Substitutions in a minibinder against a DUF5675 domain-containing protein

The target was a DUF5675 domain-containing protein from Bacteroidota.

Target sequence: MKAKLIRLVQEAKQTLDAFLFFDDDVNLIFECKALELPDRNNDNSISRVPEGKYTCKLRYSEKYGWHYILLNVKGRELILIHFGNYYTDTRGCIIVGNAFTDINGDGFRDVTSSKKTLKRILEIAPAEFELIIVNE

Starting minibinder: QKLSKSQKIKHSKKVAKDFLKKEGLSKAKNITIKTHVNMAEMDFEADGEEFEIEFHKNEEGEWVAEVYDKDFNELYEIIVDVN

Predicted complex (target, then binder):
């Protein structure tokens, strides 16, 4: 399996993404949305991670349950694919959801159904997969 | 389509009540509700089981409630008639 995170637009506080999952025959089997921070030169806690190829590995924590961690992100630790709603829920992680909407009325689009979306990814993705992050 | 804080709380509690009745569980206890312009999050317990409702406005302007267990499995989903 390979996944592709396509960064569609960068806003003042966040990056909005399409998140695509392909089987071994390169068929699109799932598509969702993702939310990230803007590009701040890969600085800890304030930046999305650089474009490139990453290995994602299944991980567990009490806060998020089962989720994924990106391995070998240069200069970063604990870059996760997890649930959340807002840009303030991440310090560089990839937050998944089914749609963009402005949940709190602050003018910045958020993601909804994040737990449902993460559960769906866990059902279709293996314990380890390749993620390619690109700009549109 | 815009809901007040009290309307979001009322609808979230009704969804919880309907869900618990469908599942044959007792009334909700230990209720915590957080509201936003376009969402409410309700945590509650029944019969030793923990649940969470995400009640949000979707892209079509409909209000949807999603009920999760403590392991984040979706147990119930409904488009709520908000009048």
């Amino acid at each position: 399996m390979k996944a592709k995170l396509i960064r569609l637009v960068q806003e003042a506080k966040q990056t909005l993404d399409a998140f695509l999952f392909f089987d071994d025959d390169v068929n699109l089997i799932f598509e969702c949305k993702a939310l990230e921070l803007p590009d701040r030169n890969n600085d800890n806690s304030i930046s999305r991670v650089p474009e490139g190829k990453y290995t994602c590995k299944l991980r567990y924590s009490e806060k998020y349950g089962w989720h994924y961690i990106l391995l070998n992100v240069k200069g970063r630790e604990l870059i996760l694919i997890h649930f959340g709603n807002y840009y303030t829920d991440t310090r560089g992680c990839i937050i998944v959801g089914n749609a963009f909407t402005d949940i709190n009325g602050d003018g910045f689009r958020d993601v909804t159904s994040s737990k449902k979306t993460l559960k769906r990814i866990l059902e279709i993705a293996p314990a380890e997969f390749e993620l390619i992050i690109v700009n549109e | 389509q815009k809901l007040s804080k009290s309307q979001k709380i009322k609808h979230s509690k009704k969804v919880a009540k309907d869900f618990l009745k469908k599942e044959g569980l007792s009334k909700a206890k230990n209720i915590t509700i957080k509201t936003h312009v376009n969402m409410a999050e309700m945590d509650f317990e029944a019969d030793g089981e923990e649940f969470e409702i995400e009640f949000h406005k979707n892209e079509e302007g409909e209000w949807v409630a999603e009920v999760y267990d403590k392991d984040f499995n979706e147990l119930y989903e409904i488009i709520v008639d908000v009048n």

Nothing here was measured: the structures came from a prediction model, and each change in binding reflects how that model scored the mutant's interface.

1. The first mutant paired H36R, in the binder's first strand, with E77D, in its fifth. The starting design, our initial baseline, could not be placed reliably on the target, so neither old residue had assignable contacts. The pair was inferior by the score. Its placement was also uncertain, leaving no structural explanation.

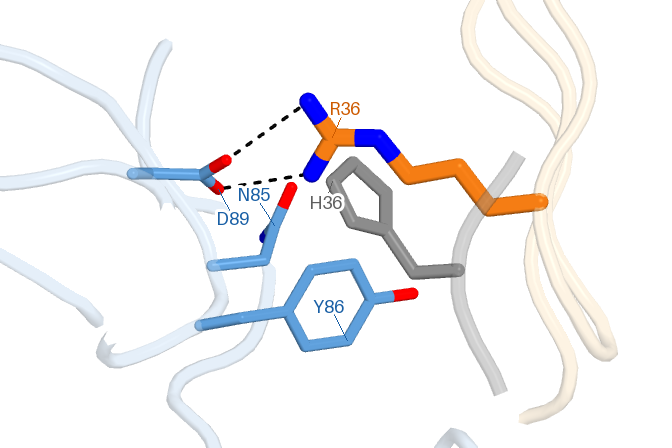
H36R is shown near target Asn85, Tyr86 and Asp89, with the old binder laid onto the new pose, the old side chain gray, the new one orange and target residues blue. These views use one predicted model apiece and draw its polar contacts as dashes; only those that persist from model to model count as bonds in the text.

2. H36R was next combined with K57L, in the third strand, again with no known contacts for the old residues. The calculation disfavored this mutant. No dependable binding mode emerged to suggest why.

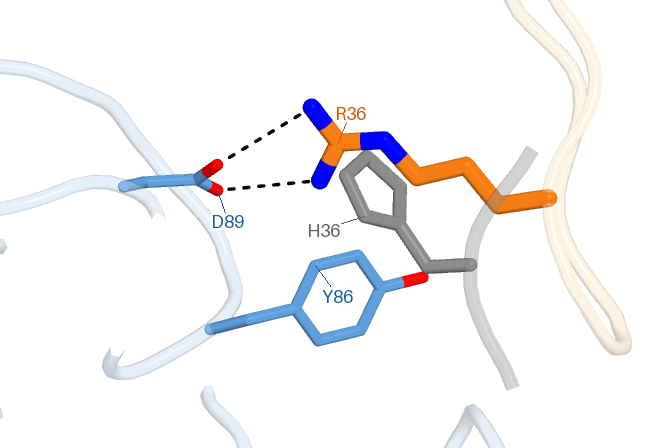
H36R appears beside target Tyr86 and Asp89, with the old binder laid onto the new pose.

3. Y68Q exchanged a fourth-strand aromatic ring, whose partners were unknown, for a smaller amide. By the score, the result was inferior to the baseline. The binder's position stayed unresolved, and so did the cause.

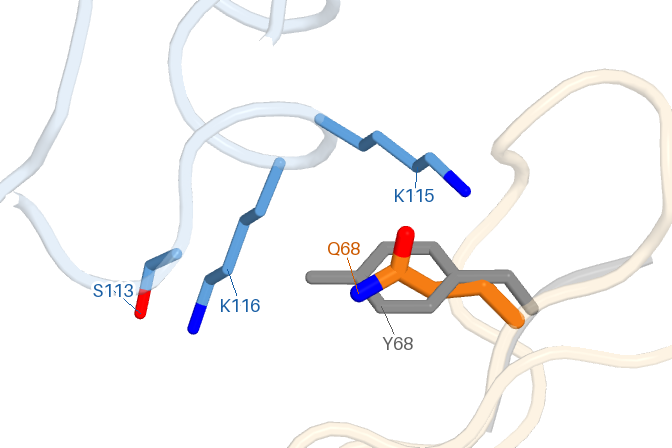
Y68Q is shown with target Ser113, Lys115 and Lys116.

4. K57Q came with the loop substitution E74R, both at positions without defined contacts. The score was essentially unchanged, and the baseline stayed. Binder Gln57 made a backbone hydrogen bond with target Thr101, and binder Arg74 hydrogen-bonded to target Asn98, so plausible contacts alone did not guarantee a gain.

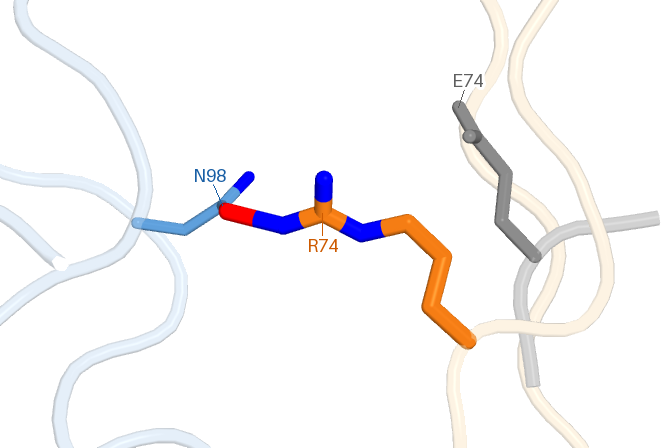
E74R appears beside target Asn98, with the old binder laid onto the new pose.

5. H36R was joined by L75V, in the fifth strand, where the old contacts were likewise unknown. This mutant was favored by the calculation and became the baseline. Binder Arg36 hydrogen-bonded to target Tyr86 and Asn104 and lay against Ile103, while binder Val75 had no persistent contact. Arginine's reach and hydrogen-bond donors may suit these target loops, but H36R had lost with two other partners, so the credit belonged to the pair.

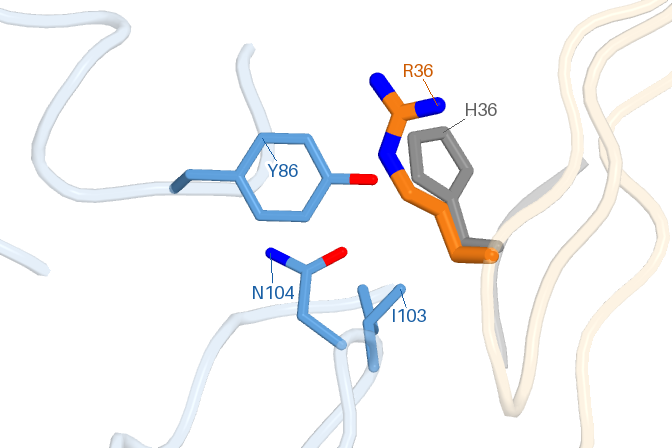
H36R is shown with target Tyr86, Ile103 and Asn104.

6. R36H removed the arginine touching those three target residues, while E52R reversed a third-strand charge that formed a salt bridge with target Lys115. The combination proved inferior by the score. It could no longer be positioned with confidence. A shorter side chain at binder position 36, repulsion from the target lysine, or both could have been responsible.

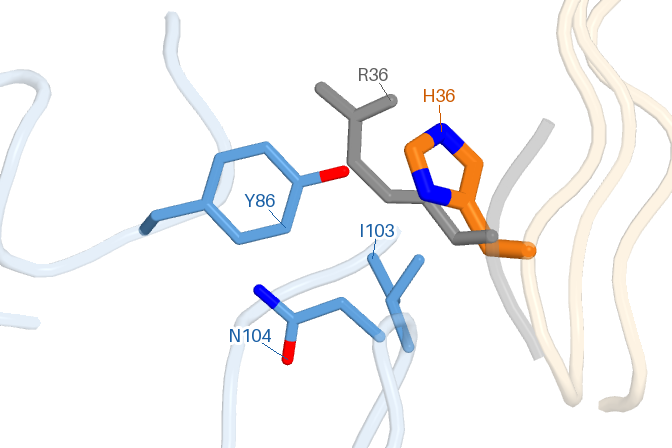
R36H is shown with target Tyr86, Ile103 and Asn104.

7. K57L alone replaced a binder lysine that only grazed target Thr101. The calculation strongly disfavored it. The modelled complex became unreliable, a larger effect than that faint contact could explain.

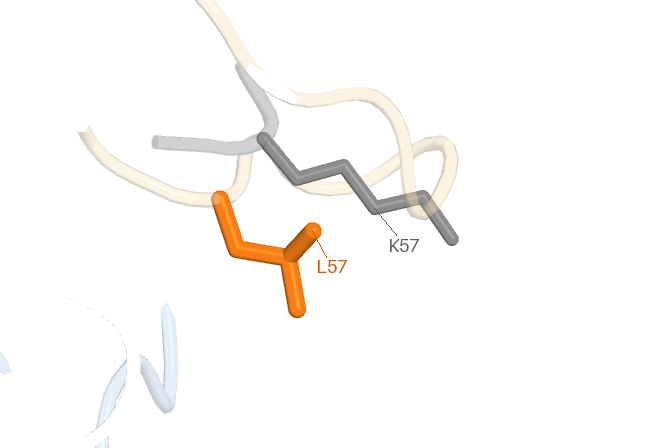
K57L is shown with no target residue near enough to draw.

8. M39Y changed a second-strand methionine that rested against target Ile103. The mutant was far inferior by the score. It had no trustworthy placement, perhaps because a rigid, bulky ring could not fit where flexible methionine had adapted to the isoleucine.

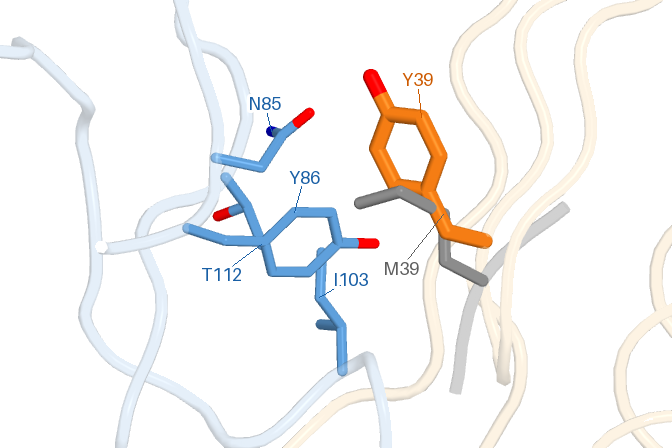
M39Y appears among target Asn85, Tyr86, Ile103 and Thr112.

9. F72L and N73W altered neighbors in a binder loop. Phe72 had nestled against target Tyr64, Gly65, Phe83 and Lys115, and binder Asn73 had hydrogen-bonded to target Lys119. Together they were disfavored by the calculation. No clear binding mode remained. Leucine may have covered the aromatic patch less well, and tryptophan lacks the amide oxygen that can accept a bond from lysine, but the effects were not separated.

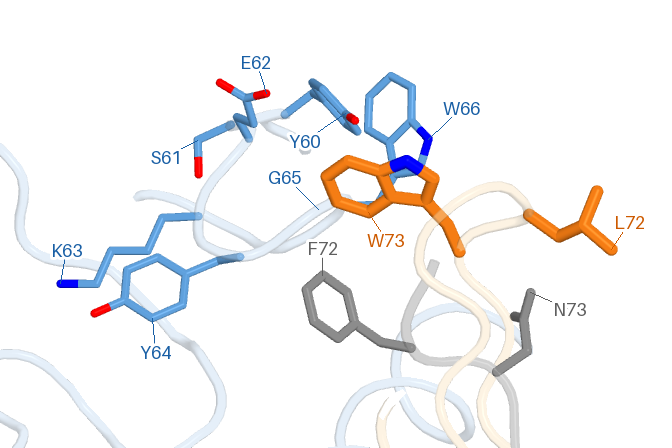
F72L and N73W are laid onto the earlier design's pose, beside the target stretch from Tyr60 to Trp66.

10. V37I and E74D affected two binder loops. Val37 had shared a backbone hydrogen bond with target Ile103 and touched Asn104 and Gly105, while binder Glu74 lay against target Lys116 in a salt bridge. By the score, this mutant was greatly inferior. Its placement was uncertain; crowding by isoleucine or the shorter reach of aspartate might have contributed.

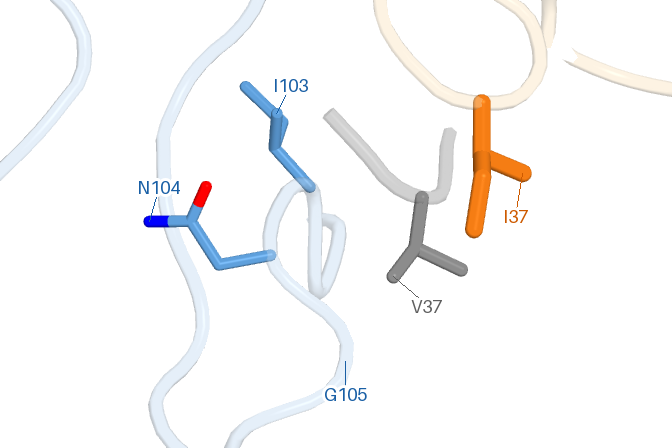
V37I is laid onto the earlier design's pose, near target Ile103, Asn104 and Gly105.

11. H56F replaced a third-strand histidine that leaned on target Thr112. It was superior by the score and was carried forward. Binder Phe56 kept that contact, and its nonpolar ring probably suited the threonine's methyl group better. Elsewhere, binder Glu54 gained a salt bridge with target Lys115. Binder Arg36 left target Ile103 and traded its hydrogen bond to Asn104 for packing, and binder Val37 lost its backbone bond to target Ile103. The gain may therefore have reflected a wider adjustment.

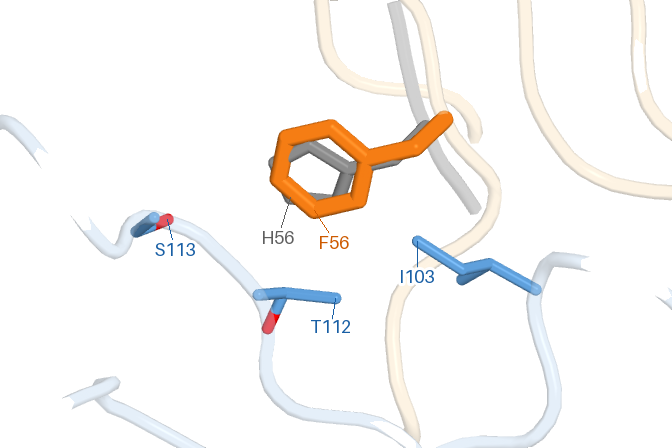
H56F is shown with target Ile103, Thr112 and Ser113.

12. H11L changed a first-helix residue with no lasting target contact, and F56Y added a hydroxyl to the ring against target Thr112. The calculation heavily disfavored the pair. The binder lacked a reliable position. A polar group at position 56 may be costly, consistent with phenylalanine's advantage over histidine, although H11L could also have been responsible.

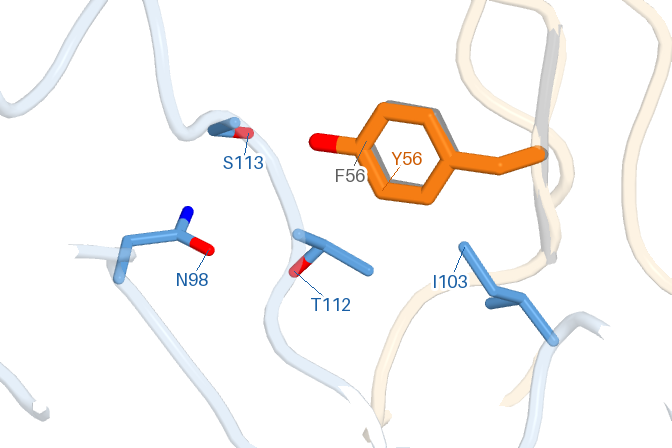
F56Y is laid onto the earlier design's pose, near target Asn98, Ile103, Thr112 and Ser113.

13. N38M replaced a binder loop asparagine that hydrogen-bonded to the backbone of target Asp102 and met Ile103 through both packing and a backbone-to-backbone bond. This single substitution was far inferior by the score. The complex became poorly defined, plausibly because methionine could not reproduce the amide's hydrogen bond.

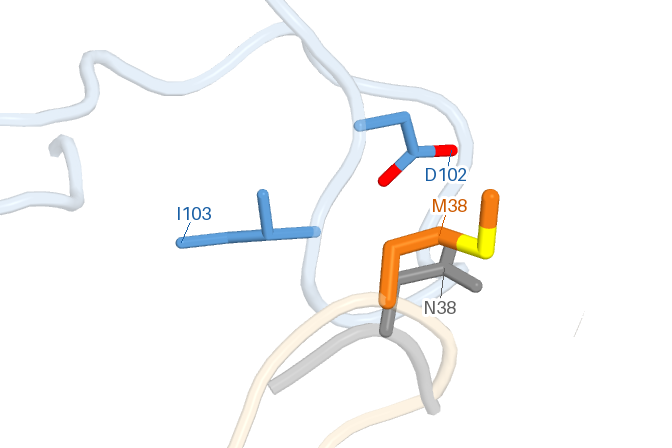
N38M is shown with target Asp102 and Ile103.

14. S26G, in a loop, and T32K, in the first strand, changed binder residues that made no consistent contact with the target. The pair was strongly favored by the calculation and became the baseline. Neither new residue engaged the target steadily, so contacts did not explain the gain. An effect on the binder's own fold was one possibility.

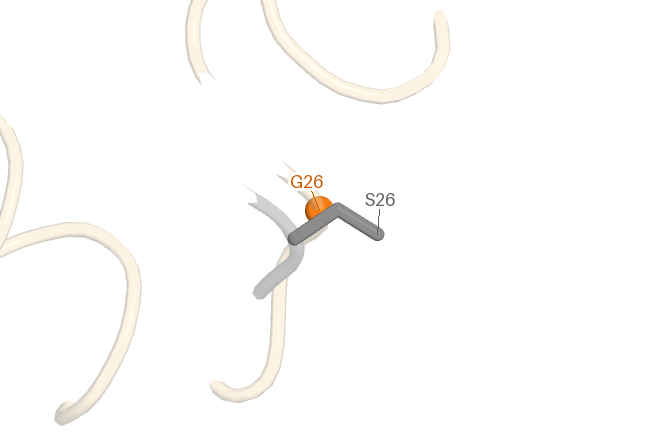
S26G is shown with no target residue within drawing range.

15. S6A and F19M both lay in the binder's first helix, where neither old residue had a regular target partner. The mutant scored about level with the baseline and was not kept. The new residues also lacked steady contacts, which fitted the neutral result.

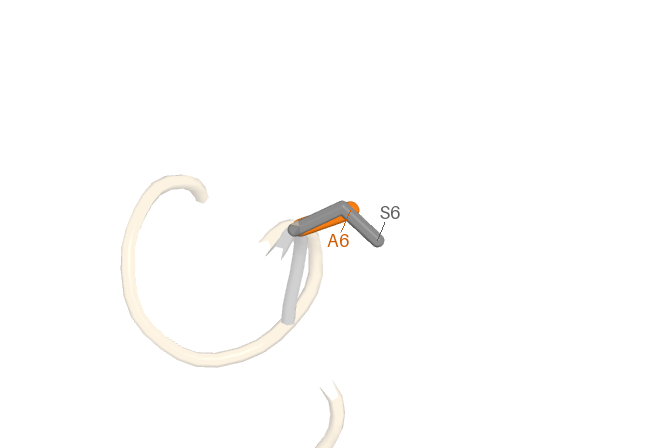
S6A is shown without target residues, none being close enough.

16. K57L was made in the current baseline, where binder Lys57 brushed target Thr101 and Ile103. The score rated it far inferior. Leucine retained only a marginal contact with target Ile103, which hardly explained the drop. Since leucine lost in every background tried, whereas the mutant containing glutamine was neutral, this position may prefer a polar side chain.

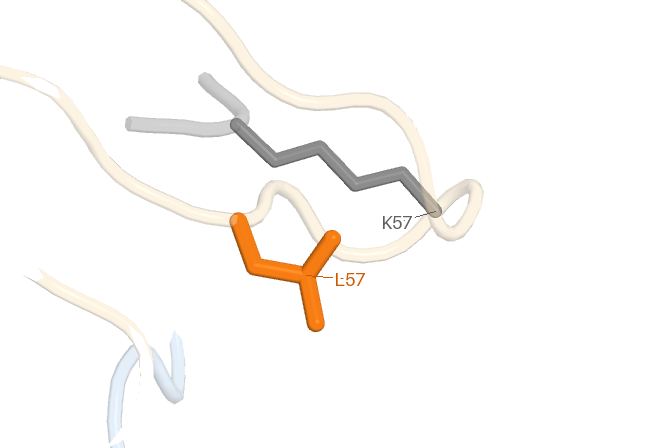
K57L appears with no target residue close enough to include.

17. E77D and I78V shortened adjacent residues in the binder's fifth strand. Glu77 had formed a salt bridge with target Lys116, while binder Ile78 had no stable target contact. The calculation disfavored this mutant by a wide margin. It could not be placed confidently. Aspartate may have fallen short of the lysine, but E77D, present in two losing mutants, was never tested alone.

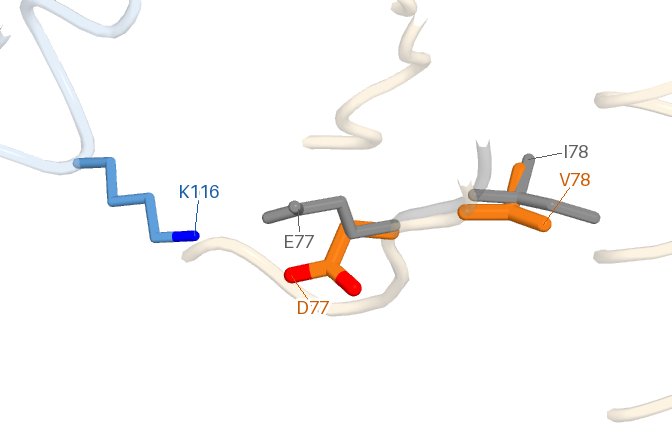
E77D and I78V are shown with target Lys116.

The best design was mutant 14, which carried S26G, T32K, H36R, H56F and L75V. It was far superior to the start by the score, and its interface was predicted with confidence.

Final sequence: QKLSKSQKIKHSKKVAKDFLKKEGLGKAKNIKIKTRVNMAEMDFEADGEEFEIEFFKNEEGEWVAEVYDKDFNEVYEIIVDVN

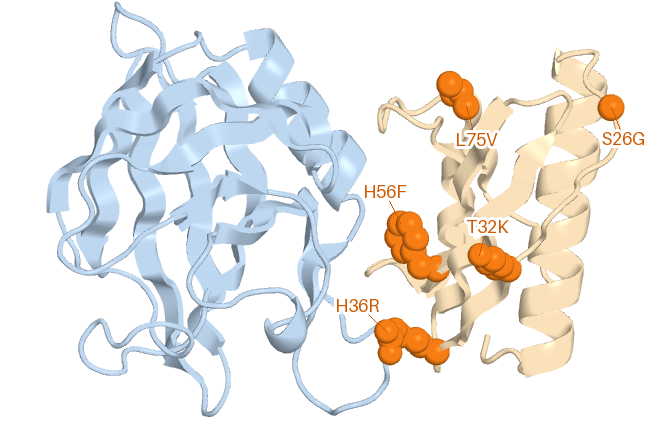
The whole final complex is shown with the target pale blue, the binder pale orange and the side chains that differ from the start as orange spheres.

For this target, the predictions favored a binder that combined polar contacts and packing along the target loop from Asp102 to Gly105. Binder Arg36 lay against target Tyr86 and Asn104, compact Val37 sat beside it, the amide-bearing Asn38 bonded to the target backbone, and flexible Met39 covered target Ile103. They also favored nonpolar rings, with binder Phe56 on target Thr112 and binder Phe72 on the patch around target Tyr64 and Phe83.

The target's helical lysines were met largely by acids and polar groups. Binder Glu52 and Glu54 paired with target Lys115, and binder Glu66 and Glu77 with target Lys116. Binder Tyr68 lay across both lysines, and binder Asn73 hydrogen-bonded to target Lys119.

By the predictions, the clearest things to avoid in the binder were methionine at 38, tyrosine at 39 and leucine at 57. Shortening or reversing the interface acids, changing the loop at 72 and 73, and placing tyrosine at 56 were also disfavored, though only in paired substitutions. Gly26 with Lys32 was worth keeping, as that pair gave the largest predicted gain without any steady contact with the target.